Scientist: The target is a GCN5-related N-acetyltransferase from Aquitalea: MTIIIRPANYQDVPALTALTEEMGYPSDSQALSERLTMLLGSPDLHQLWVAEIEGEVAGWLHAFWRPLLESPAAVEIGGLAVGLRWRRRGAGRALVHVAERWARTKGATTVTLRAAIHRDEAPDFYQHQGYQLSPGQKTFRKQLGDTH

The starting binder is a nanobody, numbered sequentially along its chain: QVQLVESGGGLVQAGDSLRLSCAASGRTFSRYAMGWFRQALGKEREFVAVITPSGDRTYYTDSVKGRFTISRDNAKNTVYLQMNSLKPEDTAVYYCARHRLNIVIVDGGPGEYDYWGQGTQVTVSS

Folding the sequences together gives this model.
Amino acid sequence: MTIIIRPANYQDVPALTALTEEMGYPSDSQALSERLTMLLGSPDLHQLWVAEIEGEVAGWLHAFWRPLLESPAAVEIGGLAVGLRWRRRGAGRALVHVAERWARTKGATTVTLRAAIHRDEAPDFYQHQGYQLSPGQKTFRKQLGDTH
Amino acid sequence: QVQLVESGGGLVQAGDSLRLSCAASGRTFSRYAMGWFRQALGKEREFVAVITPSGDRTYYTDSVKGRFTISRDNAKNTVYLQMNSLKPEDTAVYYCARHRLNIVIVDGGPGEYDYWGQGTQVTVSS
Repeated sequence: MTIIIRPANYQDVPALTALTEEMGYPSDSQALSERLTMLLGSPDLHQLWVAEIEGEVAGWLHAFWRPLLESPAAVEIGGLAVGLRWRRRGAGRALVHVAERWARTKGATTVTLRAAIHRDEAPDFYQHQGYQLSPGQKTFRKQLGDTH
Repeated sequence: QVQLVESGGGLVQAGDSLRLSCAASGRTFSRYAMGWFRQALGKEREFVAVITPSGDRTYYTDSVKGRFTISRDNAKNTVYLQMNSLKPEDTAVYYCARHRLNIVIVDGGPGEYDYWGQGTQVTVSS
């Protein structure tokens, strides 16, 4: 069984929509296509790869360049999805490997991610690939309305 | 141990075509994806194309899409690169390489390949 890792393209929108919905993020295909357009339009800042198995898109990974004032720049994994029927076949590891390779080309010495607390299997997956759990952080959000 | 030998390079004019061949030794050729890379003088080796073990999928760097075609003949242990509409910017040493098993990284760096040919020079004059 051969896993193919390649850049995502616009023909992938149906598969990306299905995989993103399966991971718990209900997606409108139009909205996803618009977000994909933004990512593909900034390849120096964002990369999106897909994993293909047997001609099907089995997973995807989004990584982005994250410069910071107070610490060295890093690459962050913004999202990773592997279809339930394709799990435990190496697609996730292959996608992470490609993200780490891209990070090296950017001159980054670290690759980071934030896993949702309700994702029970994510810590083991990343720790088996040499990722270390860091201290927890709090997330604050504010909605910016159209009106003042 | 695998040996890869490229042939078919040469001097041509812009707009011309060339076909590169890469003969592989051994009995396991059909199990491996095969790639072409090129290296212009003073530059890093860059990905050109890759073909899956069965030949059913092919992938190209953007600058050669529509002009170059990778193919393979598993009965002859040979991979080909048909280069059409050649430009001076295509001038480089072209290398055949064997991808590591099980995972094919499209546009992957040289580290994804475990055996390399000696290279064949392609020179495109304006």

The structures and binding changes we discuss all come from computation, with nothing measured in a lab.

The first round is N102L in the binder's CDR3, where Asn102 forms a backbone hydrogen bond with the target's Ile3. Would it strengthen predicted binding?

Colleague: No, it would weaken it greatly, and the binder has no reliable modelled placement. Leucine has the same backbone groups, so perhaps its hydrophobic side chain disfavors the loop shape needed for that bond. The starting sequence remains the working design.

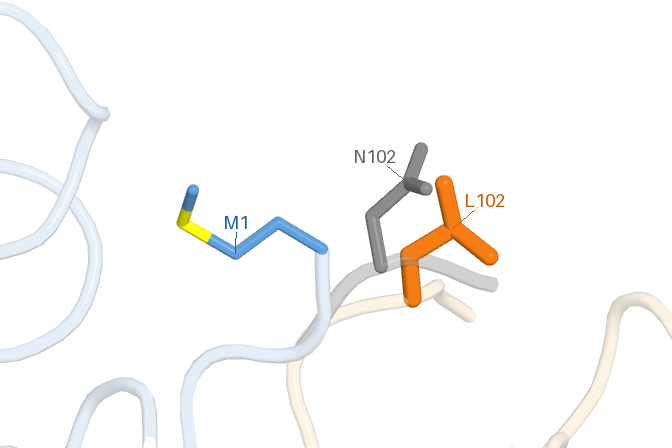
N102L near the target's Met1, with the old side chain gray, the new one orange and target residues blue. Throughout, dashed lines are the polar contacts of just the one model drawn; a bond that most other predictions lack is treated as absent in the text.

Scientist: Next, N102T comes with I103L. The binder's Ile103 rests against Ile3 on a target strand and Ala94 on a target helix. Does the pair make this a weaker binder in the model?

Colleague: Yes, much weaker, again without a dependable pose. Threonine adds branching near the backbone and leucine moves it outward, so either could disturb the fit. We can't separate their effects, and neither stays.

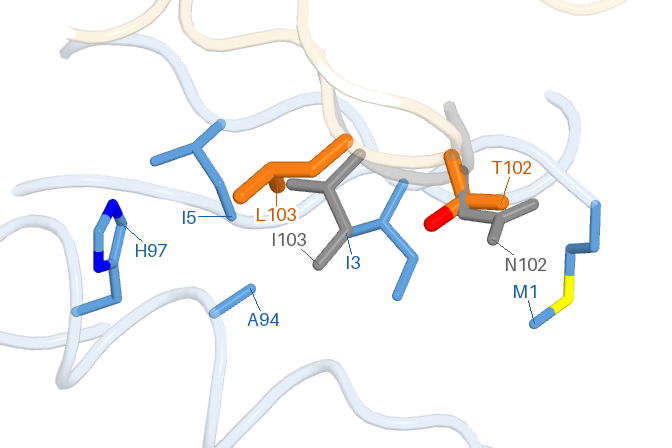
N102T and I103L with the target's Met1, Ile3, Ile5, Ala94 and His97.

Scientist: The binder's Gly108, also in CDR3, only grazes the target's Arg101. Does the G108D variant show enhanced predicted affinity over the working design?

Colleague: No, it is sharply diminished, and the complex is too uncertain to read. An acid near arginine sounds attractive, but glycine permits backbone angles that other residues resist, and the loop may need that freedom. Gly108 stays.

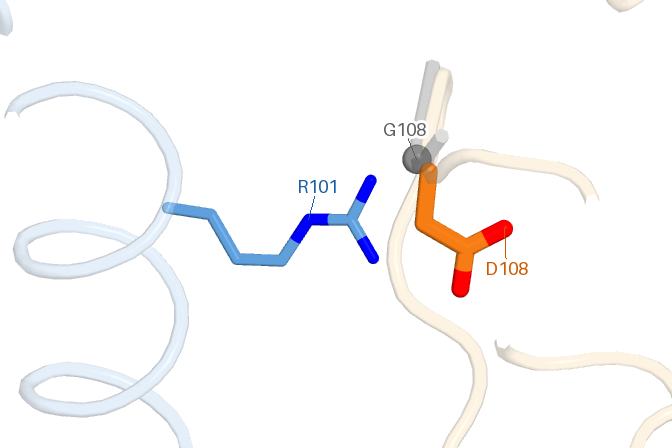
G108D with the target's Arg101.

Scientist: Back at Asn102, with its backbone bond to the target's Ile3, would N102I give stronger computed binding?

Colleague: No, far weaker, with no trustworthy placement. Both hydrophobic replacements fare badly on their own, which suggests this position prefers a compact polar residue. We keep asparagine.

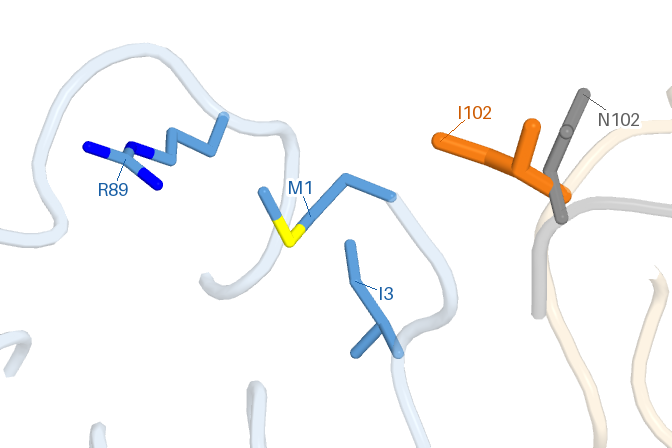
N102I with the target's Met1, Ile3 and Arg89.

Scientist: The binder's Val104 lies against the target's Thr2 and Ile4, and its backbone hydrogen-bonds to Ile3 and Ile5. Is V104M predicted to weaken binding?

Colleague: No, to strengthen it. Met104 keeps the backbone bonds, which pair CDR3 with the target strand, and still touches Ile4, though no longer Thr2. The binder's Ile103 also gains contact with the target's Ile5. Flexible methionine may let the two chains settle together more comfortably. V104M enters the working design.

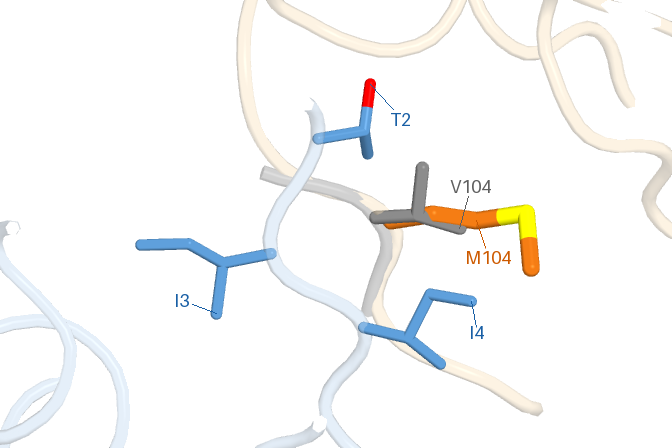
V104M with the target's Thr2, Ile3 and Ile4.

Scientist: Now M104Y arrives with E112L. Met104 has those strand contacts, while Glu112 in CDR3 touches and hydrogen-bonds to the target's His97 and forms a salt bridge with Arg101. Is the modelled affinity enhanced?

Colleague: No, it falls steeply, and no pose can be trusted. Leucine cannot make glutamate's polar interactions, and a rigid tyrosine ring may fit poorly beside the strand. Either could be responsible, and both are dropped.

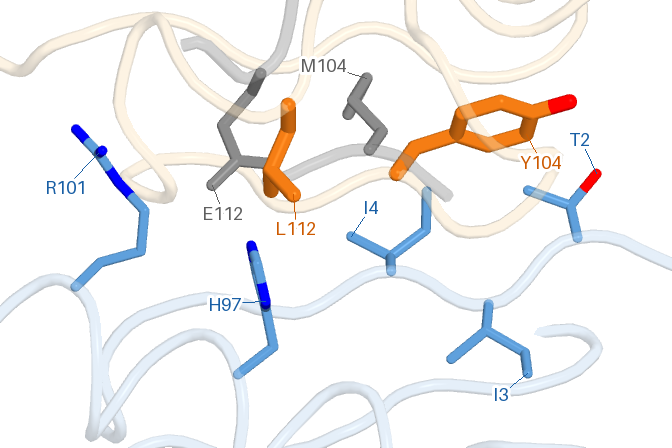
M104Y and E112L with the target's Thr2, Ile3, Ile4, His97 and Arg101.

Scientist: Gly109 in CDR3 just brushes the target's Arg101. If the binder carried G109D, would predicted binding get stronger?

Colleague: Yes, it would. Asp109 lies against Arg101 and forms a salt bridge with it, and the binder's Asp107 gains one too. The benefit could come from charge, from added contact, or from a steadier loop once glycine is gone. G109D is carried forward.

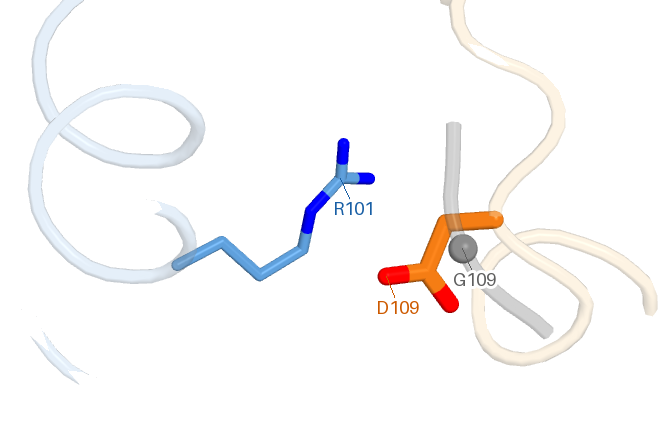
G109D with the target's Arg101.

Scientist: The next round combines I103V and I105Y. Ile103 now touches the target's Ile5 and Ala94, and Ile105, also in CDR3, touches Ile5 and Val98. Is the result a weaker binder in the model?

Colleague: No, a stronger one. Val103 sits against Ile3 and Ala94. Tyr105 spans Ile5, Ala94, His97 and Val98, and hydrogen-bonds to the backbone of Ala94. The ring plausibly fills the space between strand and helix while valine leaves it room, though this round can't divide the credit. Both join the working design.

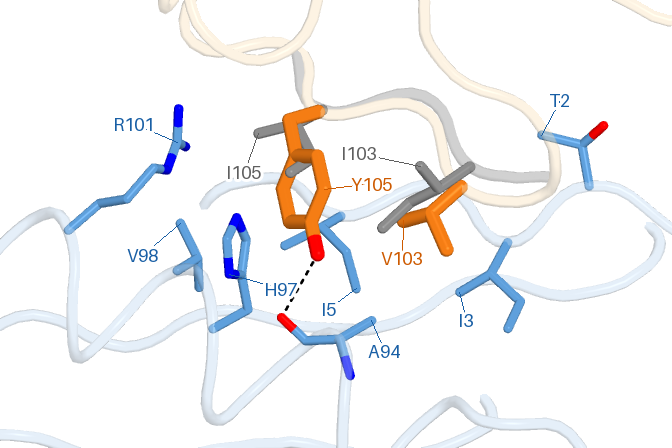
I103V and I105Y with the target's Thr2, Ile3, Ile5, Ala94, His97, Val98 and Arg101.

Scientist: With Tyr105 spanning strand and helix that way, does Y105H show enhanced predicted affinity?

Colleague: No, greatly diminished. His105 keeps the target's Ile5 and hydrogen-bonds to Arg101, but loses Ala94, His97 and Val98. The smaller, more polar ring probably covers this largely hydrophobic patch poorly, and it lacks tyrosine's hydroxyl. Tyr105 remains.

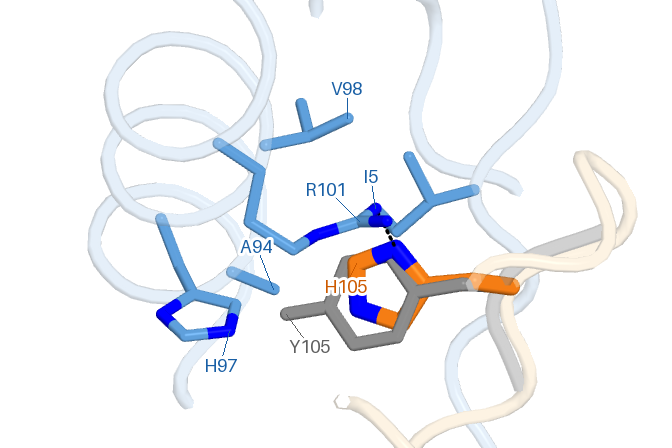
Y105H with the target's Ile5, Ala94, His97, Val98 and Arg101.

Scientist: The binder's Asp109 rests on the target's Arg101 in a salt bridge. Would D109T strengthen computed binding?

Colleague: No, it would weaken it instead. Thr109 touches Arg101 and hydrogen-bonds to it, and the binder's Tyr105 now touches it too. But in CDR2, Pro53 loses the target's Thr2 and Arg57 loses Ile4. Threonine's branching might shift the loop, so charge needn't be the explanation. Asp109 stays.

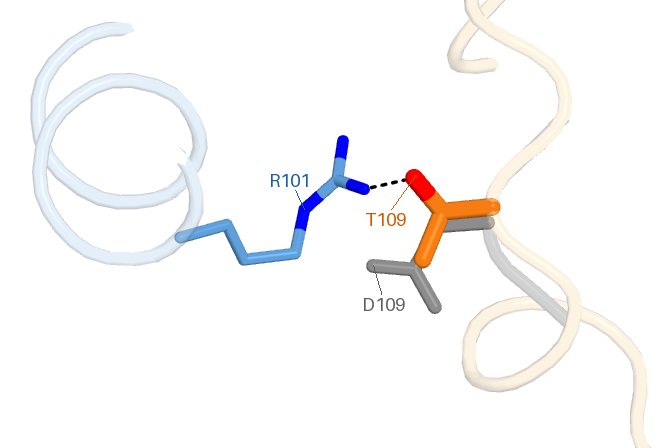
D109T with the target's Arg101.

Scientist: What about M104W with D109S? Met104 bonds to the target's strand backbone and touches Ile4, and Asp109 pairs with Arg101. Is this variant predicted to bind more weakly?

Colleague: Yes, far more weakly. Yet Trp104 keeps the same strand contacts, and Ser109 touches and hydrogen-bonds to Arg101. The salt bridge goes, as does the contact between the binder's Pro53 and the target's Thr2. That hardly explains so large a drop, and neither substitution can be singled out. Both are discarded.

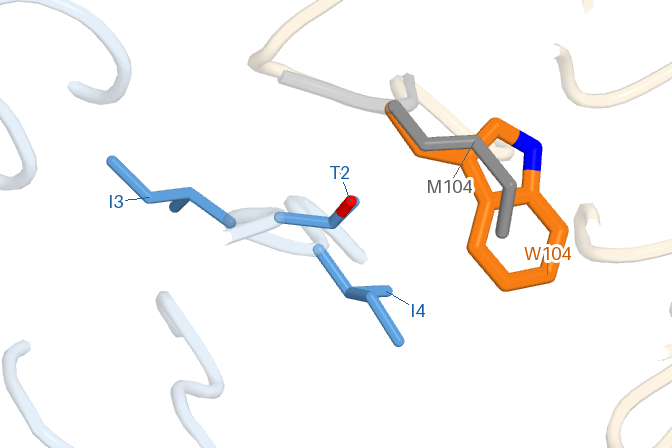
M104W with the target's Thr2, Ile3 and Ile4.

Scientist: Then Y59W comes with N102S. Tyr59 in CDR2 leans on the target's Ile4, and Asn102 has its backbone bond to Ile3. Is predicted affinity enhanced over the working design?

Colleague: No, diminished. Both new residues preserve those contacts, and the binder's Tyr105 gains the target's Arg101, but Pro53 and Arg57 lose their contacts with the target's Thr2 and Ile4, respectively. Tryptophan's bulk may nudge CDR2, or serine may support CDR3 less well. Neither is kept.

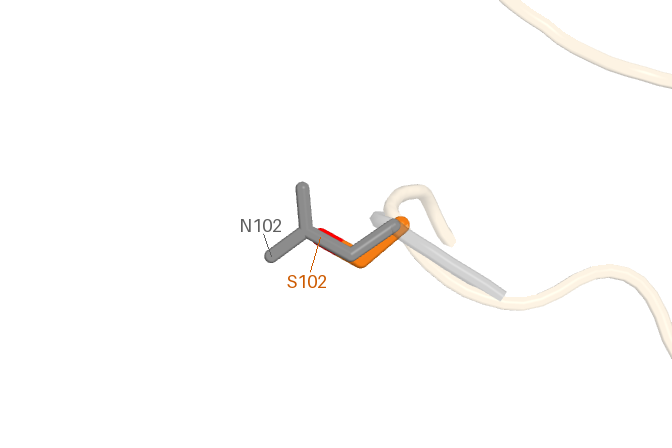
N102S, with no target residue close enough to be drawn.

Scientist: The binder's Val103 nestles against the target's Ile3 and Ala94. With V103F, would modelled binding get stronger?

Colleague: No, much weaker, although Phe103 touches more of the target, adding Ile5, His97 and Val98. That is the surface the binder's Tyr105 uses. Tyr105 loses its bond to Ala94 and instead touches and hydrogen-bonds to the target's Trp49, while Asn102 loses its bond to Ile3. The two rings seem to compete for the same space, so Val103 stays.

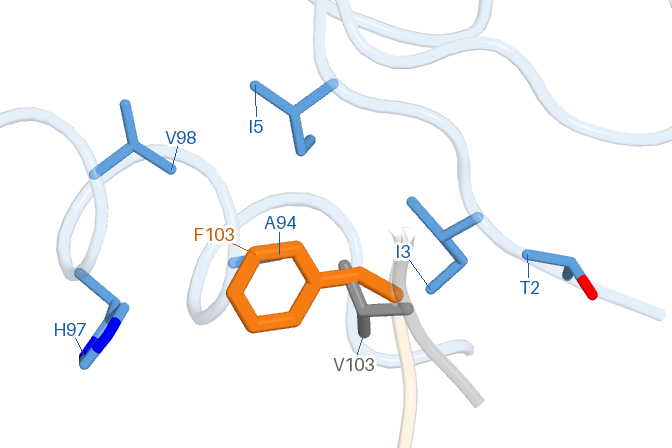
V103F with the target's Thr2, Ile3, Ile5, Ala94, His97 and Val98.

Scientist: D109G restores glycine where Asp109 pairs with the target's Arg101. Does that make a weaker binder in the model?

Colleague: Yes, by a wide margin. Gly109 scarcely reaches Arg101, the binder's Glu112 no longer lies against that arginine, and Pro53 loses the target's Thr2. With no side chain here, the loop may be too loose to hold its neighbors in place. We retain Asp109.

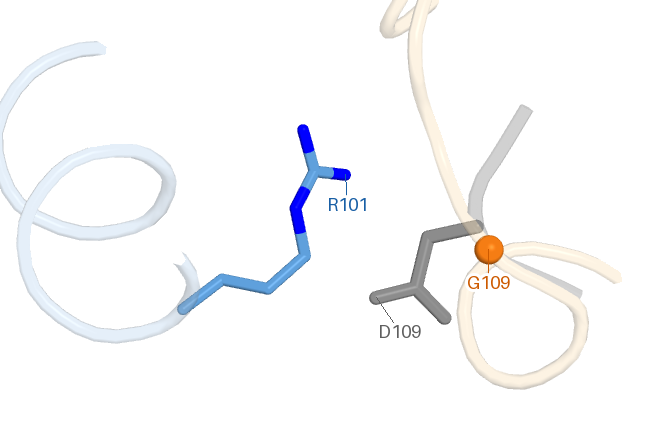
D109G with the target's Arg101.

Scientist: Next come Y59H and V106A. Tyr59 touches the target's Ile4, while Val106 in CDR3 bonds to the backbone of Ile5 and rests against Arg6. Do they enhance predicted affinity?

Colleague: No, they reduce it. Ala106 keeps both contacts, but His59 makes only a glancing contact with Ile4. Both side chains are smaller, so thinner coverage of the strand is a reasonable guess, without knowing which matters more. The working design is unchanged.

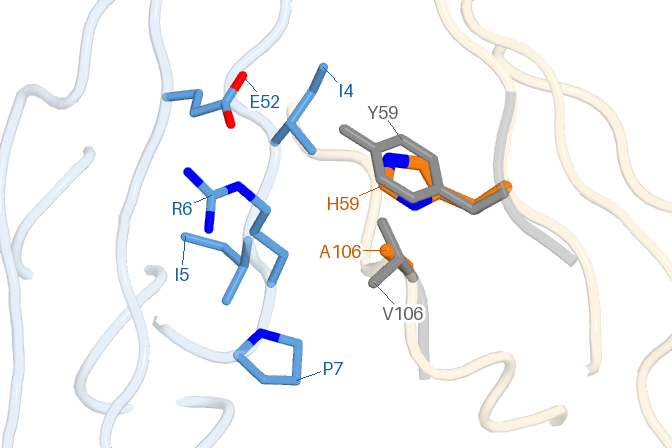
Y59H and V106A with the target's Ile4, Ile5, Arg6, Pro7 and Glu52.

Scientist: Returning to Val103, against the target's Ile3 and Ala94, would V103D strengthen predicted binding?

Colleague: No, it would weaken it severely. The binder shifts, leaving Asp103 only faintly in touch with the target's Arg93. New contacts appear, including Met104 with that arginine, but Pro53 and Arg57 come away from the target's Thr2 and Ile4. Burying a charge in that hydrophobic spot is probably too costly. Valine remains.

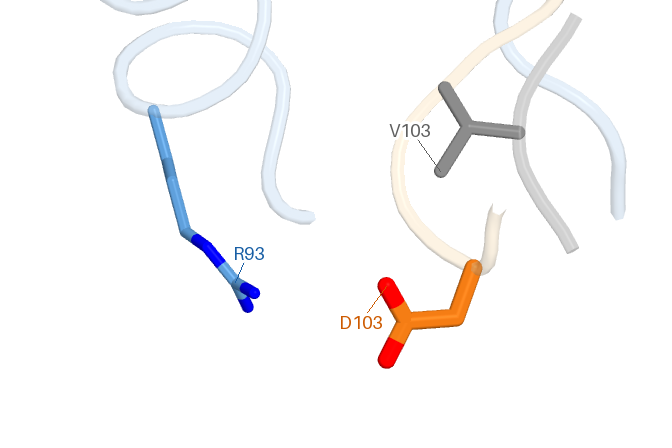
V103D with the target's Arg93, with the old binder superimposed on the new pose.

Scientist: D109A trades Asp109, the salt-bridge partner of the target's Arg101, for alanine. Is binding predicted to weaken?

Colleague: No, it is about the same. Ala109 still lies against Arg101, so this salt bridge appears dispensable, perhaps because the binder's Asp107 and Glu112 already supply negative charge. A small side chain that steadies the loop may suffice, though the contacts don't fully explain why threonine does worse. The working design keeps Asp109.

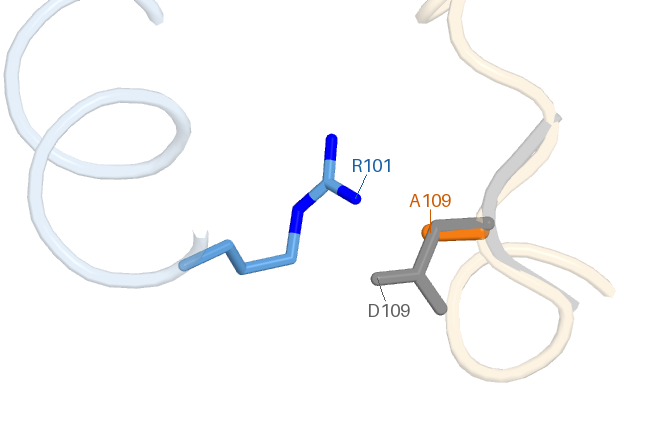
D109A with the target's Arg101.

Scientist: Tyr105 covers the target's Ile5, Ala94, His97 and Val98 and bonds to the backbone of Ala94. Does Y105G show enhanced computed affinity?

Colleague: No, it is drastically diminished, and the binder has no credible placement. Glycine presumably leaves that patch uncovered and loosens the segment that pairs with the target strand. Tyr105 stays.

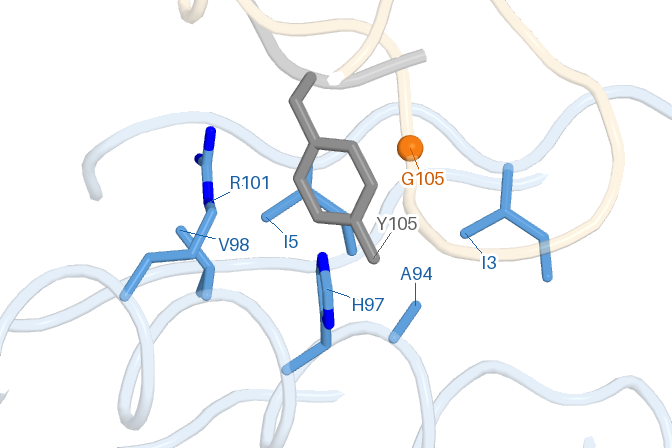
Y105G with the target's Ile3, Ile5, Ala94, His97, Val98 and Arg101, with the variant superimposed on the earlier design's pose.

Scientist: Which design is best overall?

Colleague: The one carrying I103V, V104M, I105Y and G109D. It is predicted to bind far better than the start, with a confidently modelled interface. Its sequence is: QVQLVESGGGLVQAGDSLRLSCAASGRTFSRYAMGWFRQALGKEREFVAVITPSGDRTYYTDSVKGRFTISRDNAKNTVYLQMNSLKPEDTAVYYCARHRLNVMYVDGDPGEYDYWGQGTQVTVSS

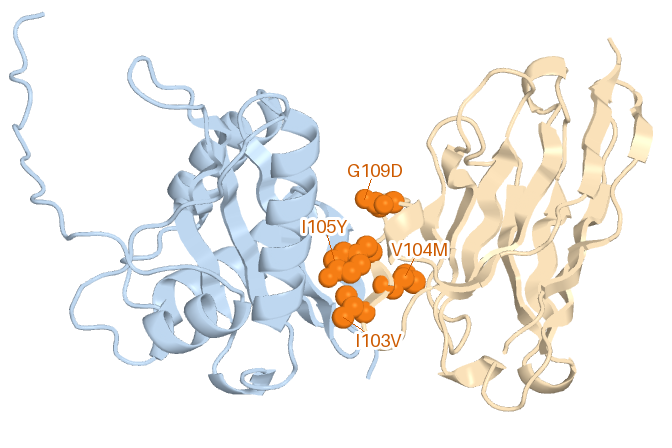
The whole final complex, with the target pale blue, the binder pale orange and side chains that differ from the start as orange spheres.

Scientist: So what does this target want from a binder?

Colleague: The predictions favor a CDR3 that pairs its backbone with the target's Ile3 and Ile5 through binder positions 102, 104 and 106. They prefer asparagine at 102 and flexible methionine at 104, and retain valine at 106. Between strand and helix, they favor a small hydrophobic residue at 103 beside tyrosine at 105, which covers the target's Ile5, Ala94, His97 and Val98.

Around the target's Arg101, the favored design has acidic Asp107 and Glu112, glycine at 108, and aspartate or alanine at 109. In CDR2, Thr52, Arg57 and Tyr59 cover the target's Ile4, Pro53 meets Thr2, and Arg57 forms a salt bridge with Glu52.

The predictions disfavor leucine or isoleucine at 102, a large ring or negative charge at 103, histidine or glycine at 105, aspartate at 108, and glycine or threonine at 109. Aromatics at 104 look risky too, though they appear only alongside other substitutions. Extra contacts offer no predicted advantage when they come at the cost of the strand pairing and Tyr105's place against the helix.